Sequence changes in a minibinder for a Prevotella DUF4827 protein

The target is the DUF4827 domain-containing protein from unclassified Prevotella.

Target sequence: MKKILFIMIALAAVLSSCNDYETYGDKKEKERTAIAKFIADRSIVVISEDQFNQQGHTTNVSRNEYVKLDKSGVYMQIERVGCGSALQDGETTRLVCRFSEYDILQDTASVTNNDPDIYYRGKSVVTLPDIVQISRTSGSFTASFESGLMLLVNQSASVPSGWLVPLSYIKVGRPQSLTDECAKVHLIVPHSQGHARASSNVSPYYYEITYQRES

Starting binder: SKARKFAKKSMAKFMKEFFELAEEADDDDDDDEVEKKVAKIIKKRLIKLKKKVKKEFKNSDDDDDDDDENERHIMKQLDEMERILDFNIKEFDQ

Co-folded model of the target and the binder:
């Protein structure tokens, strides 16, 4: 398929939910309702950011706790805090991300780079890990996709802001022993913290993401 | 509102024009220079579209807070489309 056709598909995806009868406010209400339903259906226990802070930045996985972070509106469960060290102020590095994406509004699986039986453009998606070039400066993160499935599907290097939210709380080391595990989080990402297609279509997405330094 | 409907119709027309231009380019060889020129033409049309949409919201008689929010959201959609074009124009150079 010509590159120009991929561009056209990506632009069309940004506009896929343009409906003359629904306002942005109407779409935000649909999003709110869909997130509430997803939380109820999955028996998610939402804790406040204050409670999360009092718990030492943990979420009880066996109770299915997610913290709602007030600034971003992201709901986050830290399943595994990871190994090694957190991303440090002044550091520039590459993270390898494996993920699955679930479309909360449509109630269906979306893209993933961790299933060897799924293909994109003739390649198994497991050969398309998302490599994120990232810097931390004074507590703020700047990131872009260098390669991988998200970049190809969305035709953009822009990393969803919601993917950066866990980085203040997790360790992103690469496992060095059999007992080391990379960080793993579950996220409910509202449209304002999503990729371009999510933001445009006012669509919340659920993610499971692992993070580790490339080297 | 009328400005919101104008914007959505204009965005649909923009995509239709892009499709037509892409079909004409498909009749040529798969030359990256041709595709890059098409992408640049589409970017120029998108910039003009952004200006028309912004002006239409300014000219709206409707002093509804929902129109301000709709304008910001629509402009964000157009900005994301421009970023997609910029990404791909840069990729043609590699």
């Amino acid at each position: 398929m010509k590159k120009i056709l991929f561009i056209m598909i990506a632009l069309a995806a940004v506009l896929s939910s343009c409906n003359d009868y629904e306002t942005y406010g109407d779409k935000k209400e649909k999003e709110r309702t869909a997130i509430a339903k997803f939380i109820a259906d999955r028996s998610i226990v939402v804790i406040s950011e204050d409670q999360f802070n009092q718990q030492g930045h943990t979420t009880n996985v066996s109770r299915n706790e997610y913290v709602k972070l007030d600034k971003s509106g992201v709901y986050m469960q830290i399943e595994r805090v990871g190994c090694g060290s957190a991303l440090q102020d002044g550091e520039t590095t590459r993270l390898v991300c494996r993920f699955s994406e679930y479309d909360i509004l449509q109630d269906t699986a979306s893209v993933t780079n961790n299933d060897p039986d799924i293909y994109y453009r003739g390649k198994s998606v497991v050969t398309l890990p998302d490599i994120v070039q990232i810097s931390r400066t004074s507590g703020s993160f700047t990131a872009s996709f260098e390669s991988g499935l998200m970049l190809l599907v969305n035709q953009s290097a822009s990393v969803p802001s919601g993917w950066l939210v866990p980085l203040s709380y997790i360790k992103v080391g690469r496992p060095q022993s059999l007992t080391d595990e990379c960080a793993k989080v579950h996220l409910i990402v509202p449209h304002s913290q999503g990729h371009a297609r999510a933001s445009s279509n006012v669509s919340p997405y659920y993610y499971e993401i692992t993070y580790q330094r490339e080297s | 509102s009328k400005a919101r409907k104008f914007a959505k119709k204009s965005m649909a027309k923009f995509m239709k024009e892009f499709f037509e231009l892409a079909e004409e380019a498909d009749d040529d060889d798969d030359d990256d220079e041709v595709e890059k020129k098409v992408a640049k033409i589409i970017k120029k049309r998108l910039i003009k579209l952004k200006k028309k949409v912004k002006k239409e919201f300014k000219n709206s008689d409707d002093d509804d807070d929902d129109d301000d929010e709709n304008e910001r959201h629509i402009m964000k959609q157009l900005d994301e489309m421009e970023r997609i074009l910029d990404f791909n124009i840069k990729e043609f150079d590699q």

All structures and binding effects here are computed predictions, not laboratory measurements.

Problem: Should I expect mutating the binder's alanine 25 to glutamine and glutamine 77 to phenylalanine to boost binding?

Solution: No, expect a decline. Position 25 trades a backbone hydrogen bond to the target's Lys2 for packing on Met1. Phe77 cannot make glutamine's hydrogen bonds to target Ser200 and lies against Val14, Ser17 and Cys18 as the pose shifts. The new packing apparently fails to repay the lost bonds.

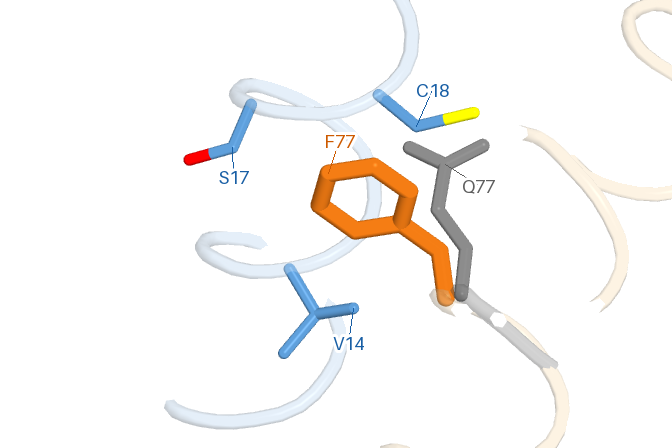
Glutamine 77 to phenylalanine near target Val14, Ser17 and Cys18 (blue), with the old side chain (gray) overlaid on the pose of the new one (orange). In every panel, a dashed line is a polar contact in that particular model; the discussion ignores those that don't recur across predictions.

Problem: Is complex formation favoured or disfavoured by glutamate 35 to leucine and histidine 73 to phenylalanine?

Solution: Strongly disfavoured, the prediction says. In the parent sequence, still the starting binder, Glu35 hydrogen-bonds to the target backbone at Lys3 and Ile4, and His73 does so at Ser200. Neither replacement side chain can hydrogen-bond, but the variant has no reliable pose to show what goes wrong.

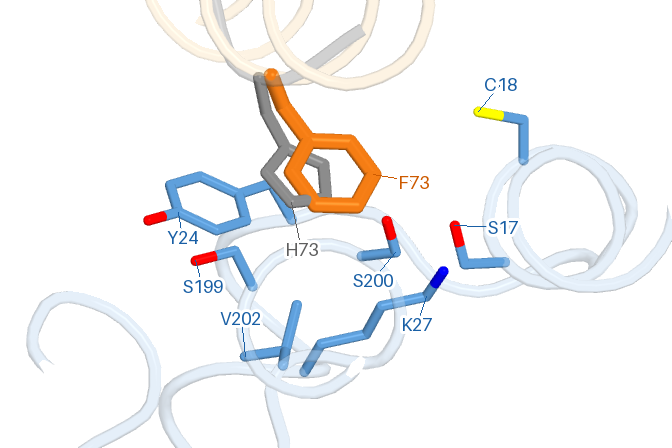
Histidine 73 to phenylalanine, with target residues including Tyr24, Ser200 and Val202.

Problem: Verdict on alanine 39 to leucine, histidine 73 to phenylalanine and methionine 81 to alanine?

Solution: Predicted to be beneficial, and all three carry forward. Ala39 hardly reaches the target's Ile4, whereas the longer Leu39 meets both Ile4 and Ile7 on the target's greasy first helix. Phe73 keeps target Tyr24 and Ser200 and adds Val202, while Ala81 gives up Leu11 and Val14 but retains Leu15. The added hydrophobic contact may outweigh the losses, and Phe73 is evidently tolerable in this company.

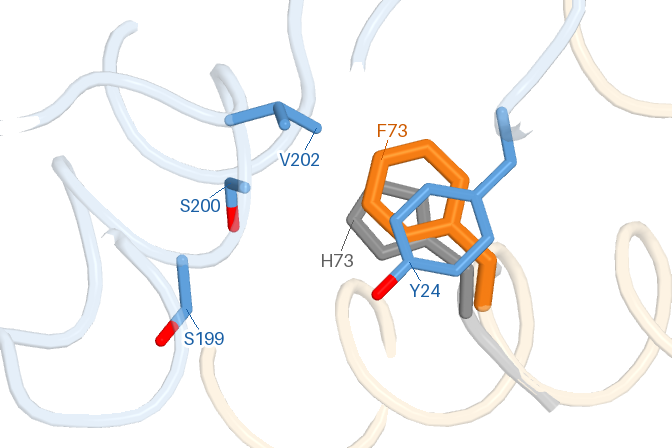
Histidine 73 to phenylalanine beside target Tyr24, Ser199, Ser200 and Val202.

Problem: Hypothetically, would methionine 15 to isoleucine and glutamate 69 to leucine make this binder worse or better?

Solution: Much worse, as modelled, so the parent sequence stays. Ile15 keeps the target's Leu11 and Leu15 but loses Ala12. Leu69, on the binder's third helix, only grazes target Tyr24 and lacks the charge for glutamate's salt bridge to Lys28, a plausible cost.

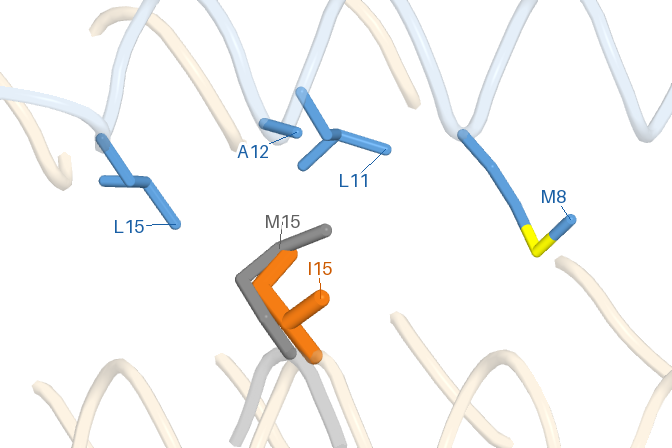
Methionine 15 to isoleucine among target Met8, Leu11, Ala12 and Leu15.

Problem: Suppose lysine 8 to valine and phenylalanine 87 to glutamate were present. Would this become a poorer binder?

Solution: Yes, a poorer one is predicted. Position 8 goes from brushing the target's Cys18 to resting on Asn19. Phe87 covered target Leu151, Gln155, Ser156 and Ala157, but charged Glu87 finds no lasting partner. Losing that aromatic cover may matter, and the binder's Glu69 also loses its salt bridge.

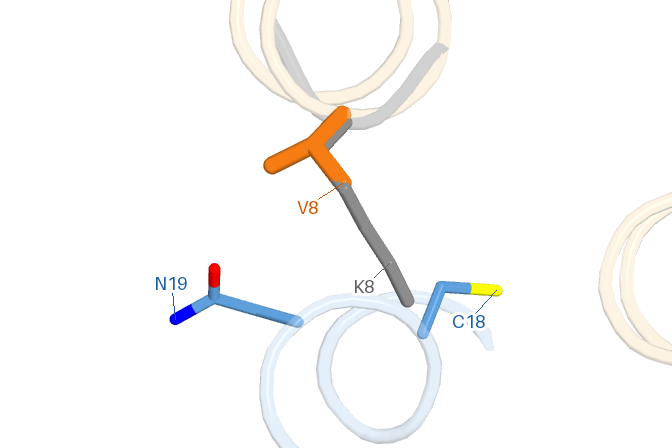
Lysine 8 to valine near target Cys18 and Asn19, with the old binder overlaid on the new pose.

Problem: Should I expect phenylalanine 18 to tyrosine, isoleucine 84 to tyrosine and phenylalanine 87 to tyrosine to boost binding?

Solution: No, expect a steep decline. In the parent sequence, Phe18 sits among the target's Ile4, Ile7, Met8 and Leu11, Ile84 against Ala10 and Leu11, and Phe87 by Leu151. Hydroxyl groups and extra bulk may suit these greasy spots poorly, though no trustworthy pose emerges to confirm it.

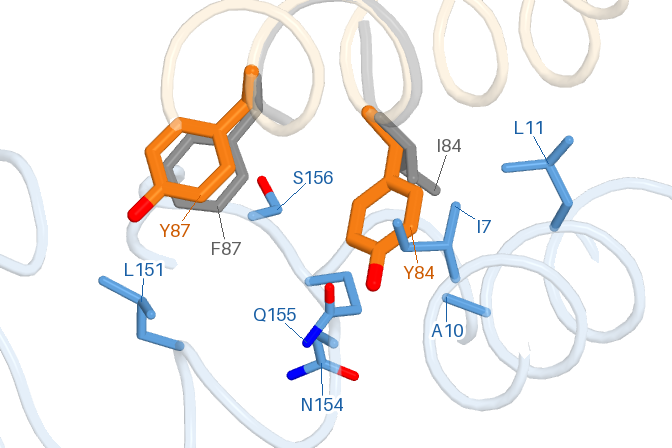
Isoleucine 84 to tyrosine and phenylalanine 87 to tyrosine, overlaid on the earlier pose near target Ala10, Leu11, Leu151 and Gln155.

Problem: Is complex formation favoured or disfavoured by lysine 8 to alanine, alanine 12 to glutamate and glutamate 69 to alanine?

Solution: Disfavoured in the model. Ala8 picks up the target's Asn19, and position 12 has no consistent contact before or after. Ala69 forfeits the bridge to target Lys28 and most contact with Tyr24, the likeliest source of the decline.

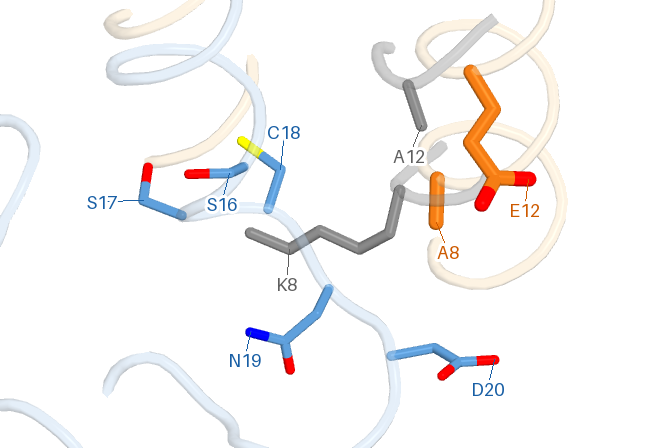
Lysine 8 to alanine and alanine 12 to glutamate near target Ser16 through Asp20.

Problem: Verdict on arginine 4 to phenylalanine and lysine 76 to histidine?

Solution: Predicted to be highly detrimental. Arg4 hydrogen-bonds to the target backbone at Glu22, while Phe4 can only lean on Tyr21 and Thr23. His76 loses lysine's faint contact with target Ser199. The acidic loop around Glu22 may prefer a positive hydrogen-bond donor to a ring.

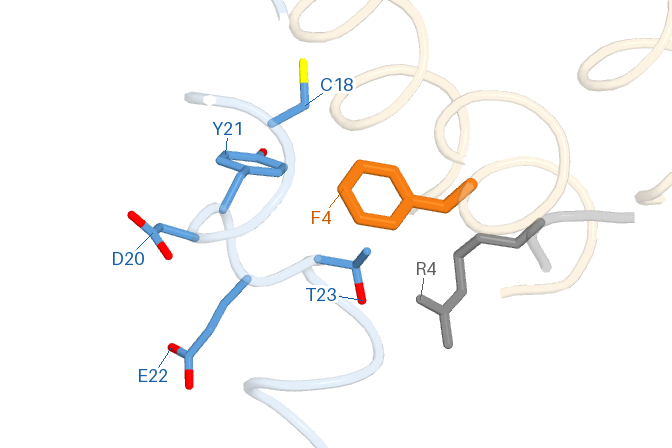
Arginine 4 to phenylalanine beside target Asp20, Tyr21, Glu22 and Thr23.

Problem: Hypothetically, would arginine 4 to lysine, alanine 22 to leucine and glutamate 69 to arginine make this binder worse or better?

Solution: Far worse, by prediction. Lys4 moves its backbone bonding from the target's Glu22 to Asp20 and Tyr21, and Leu22 adds target Leu5 to alanine's contacts with Ile4 and Met8. Arg69 reverses the charge that paired with target Lys28 and just skims Tyr24 and Gly25. That reversal is a natural suspect, although it is not tested alone.

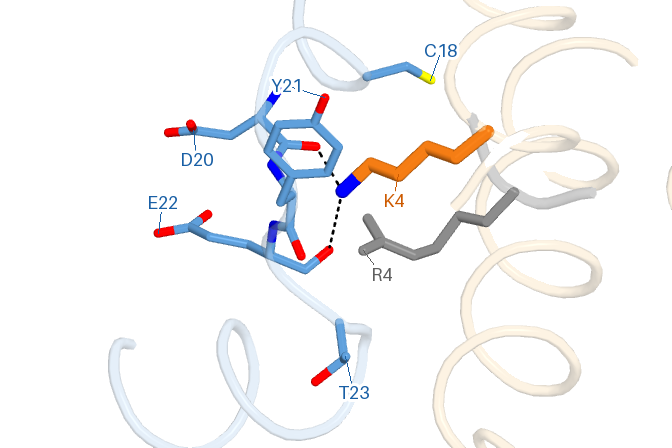
Arginine 4 to lysine beside target Asp20, Tyr21, Glu22 and Thr23.

Problem: Suppose lysine 8 to glutamine and glutamate 69 to histidine were present. Would this become a poorer binder?

Solution: Yes, it is expected to be poorer. Gln8 gains a hydrogen bond to the target backbone at Cys18. His69 still lies on target Tyr24 but makes no salt bridge, suggesting that packing alone does not replace glutamate.

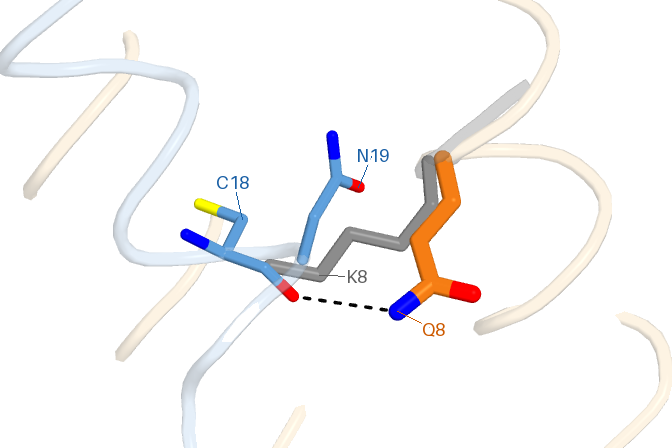
Lysine 8 to glutamine near target Cys18 and Asn19, with the old binder overlaid on the new pose.

Problem: Should I expect methionine 15 to tyrosine and glutamate 69 to tyrosine to boost binding?

Solution: No, expect a large drop. A rigid ring replaces the flexible methionine that lay against the target's Leu11, Ala12 and Leu15, and the acid facing Lys28 disappears again. The model cannot place this variant reliably, so crowding is only a guess.

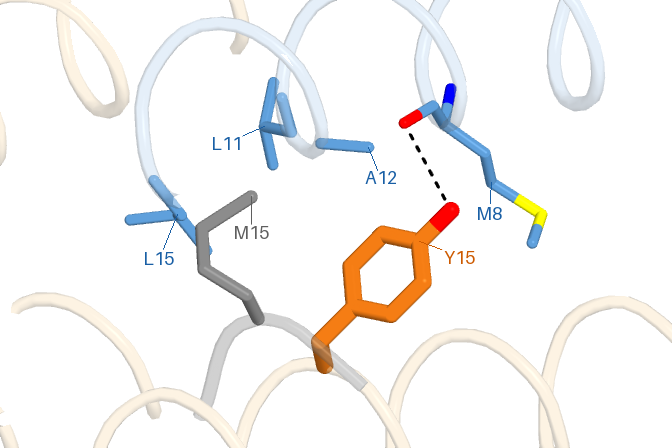
Methionine 15 to tyrosine with target Met8, Leu11, Ala12 and Leu15.

Problem: Is complex formation favoured or disfavoured by alanine 22 to glycine and phenylalanine 87 to alanine?

Solution: Heavily disfavoured in the prediction, with no dependable pose. Gly22 removes the methyl group that touched the target's Ile4 and Met8 and may loosen the binder's first helix. Ala87 removes the ring that covered target Leu151 and Gln155. Either could contribute.

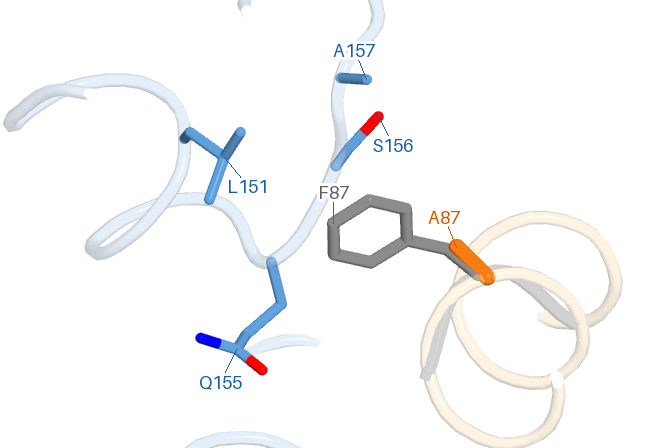
Phenylalanine 87 to alanine, overlaid on the earlier pose near target Leu151, Gln155, Ser156 and Ala157.

Problem: Verdict on phenylalanine 73 to glutamine and isoleucine 84 to leucine?

Solution: Very detrimental, as computed. Gln73 takes away the ring resting on the target's Tyr24, Ser200 and Val202, and Leu84 reshapes the side chain facing Ala10 and Leu11. Both may spoil a close fit, but the pose is too uncertain to tell.

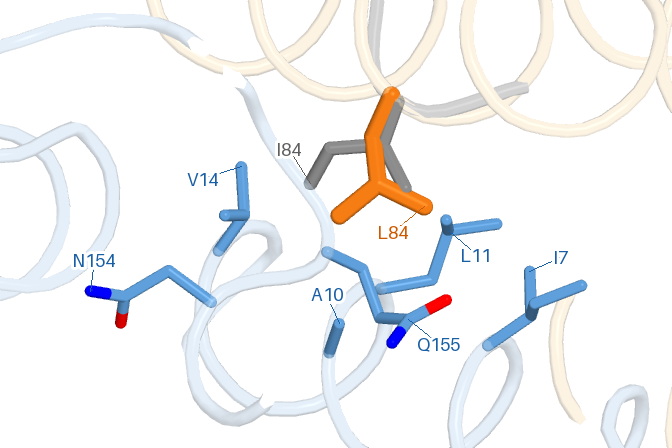
Isoleucine 84 to leucine, overlaid on the earlier pose near target Ile7, Ala10, Leu11 and Val14.

Problem: Hypothetically, would methionine 15 to isoleucine and asparagine 70 to tyrosine make this binder worse or better?

Solution: Better, the model predicts, and both join the parent sequence. The pose shifts, leaving Ile15 touching only the target's Leu15. Asn70 bonded to the target backbone at Tyr24, whereas Tyr70 bonds to it at Cys18 and packs against Tyr21, plausibly exploiting both hydroxyl and ring. The binder's Arg4 also gains a salt bridge to target Asp26. Since Ile15 fared badly alongside Leu69, its partner mutation seems to matter.

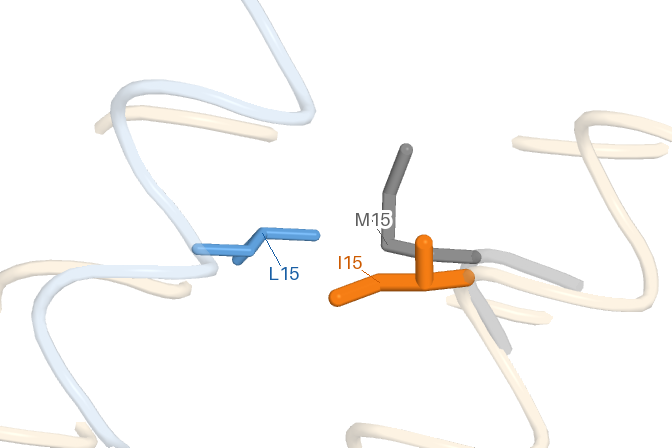
Methionine 15 to isoleucine beside target Leu15, with the old binder overlaid on the new pose.

Problem: Suppose methionine 11 to tryptophan and phenylalanine 92 to aspartate were present. Would this become a poorer binder?

Solution: Yes, the computed binding is poorer. Trp11 meets the same target residues as methionine, Leu15 and Cys18, and Asp92 swaps packing on Lys3 for a salt bridge. The binder's Val38, Phe73 and Ala81 lose packing on the target helix, which the new charge pair apparently cannot offset.

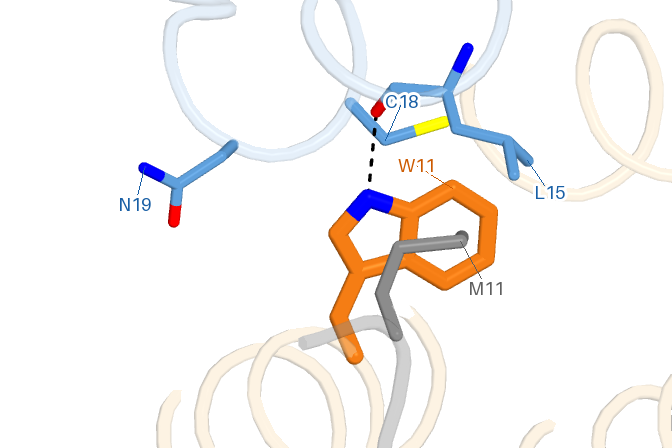
Methionine 11 to tryptophan near target Leu15, Cys18 and Asn19.

Problem: Should I expect leucine 78 to phenylalanine and glutamate 80 to lysine to boost binding?

Solution: Yes, a boost is likely, and both mutations are kept. Phe78 loses leucine's marginal contact with the target's Leu15, and Lys80 rests on Val14 just as glutamate did, so their own contacts do not explain the gain. The effect may be indirect, as the binder's Ile15 now reaches target Ser16 and its Phe19 reaches Ile9.

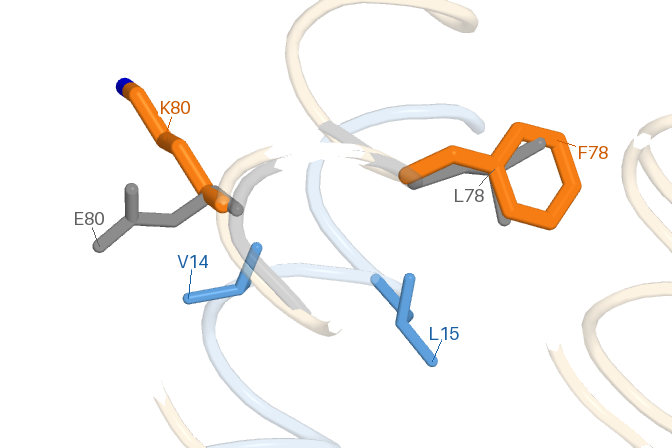
Glutamate 80 to lysine and leucine 78 to phenylalanine near target Val14 and Leu15.

The best design carries Ile15, Leu39, Tyr70, Phe73, Phe78, Lys80 and Ala81. It is predicted to bind far better than the starting binder, and its interface is modelled with confidence.

Final binder: SKARKFAKKSMAKFIKEFFELAEEADDDDDDDEVEKKVLKIIKKRLIKLKKKVKKEFKNSDDDDDDDDEYERFIMKQFDKAERILDFNIKEFDQ

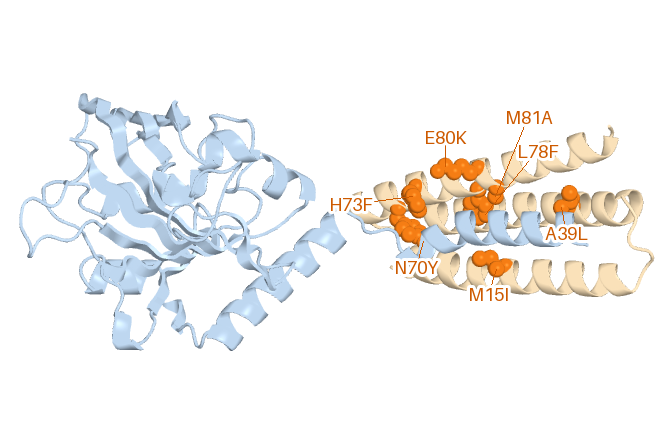
The final complex, with the target pale blue, the binder pale orange and side chains that differ from the start as orange spheres.

The predictions favour a hydrophobic cradle for the target's first helix. The binder's Phe18, Phe19 and Ala22 surround target Met8; Val38 and Leu39 meet Ile4 and Ile7; Ile84 and Leu85 cover Leu11; and Met11, Phe14, Ile15 and Ala81 hold Leu15.

Where that helix ends, they favour rings and polar groups. The binder's Tyr70 and Phe73 lie against target Cys18 and Tyr21, and its Gln77 hydrogen-bonds to Val14 and Ser17. Its Arg4 pairs with target Asp26, and its Glu69 now hydrogen-bonds to Tyr21 and the Tyr24 backbone.

The predictions discourage replacing the binder's Arg4, Glu69, Ile84 or Phe87, although Phe87 has no steady target contact in the final pose. They also discourage bulky rings at binder positions 11 and 15. Every trial combines mutations, so these preferences remain inferences.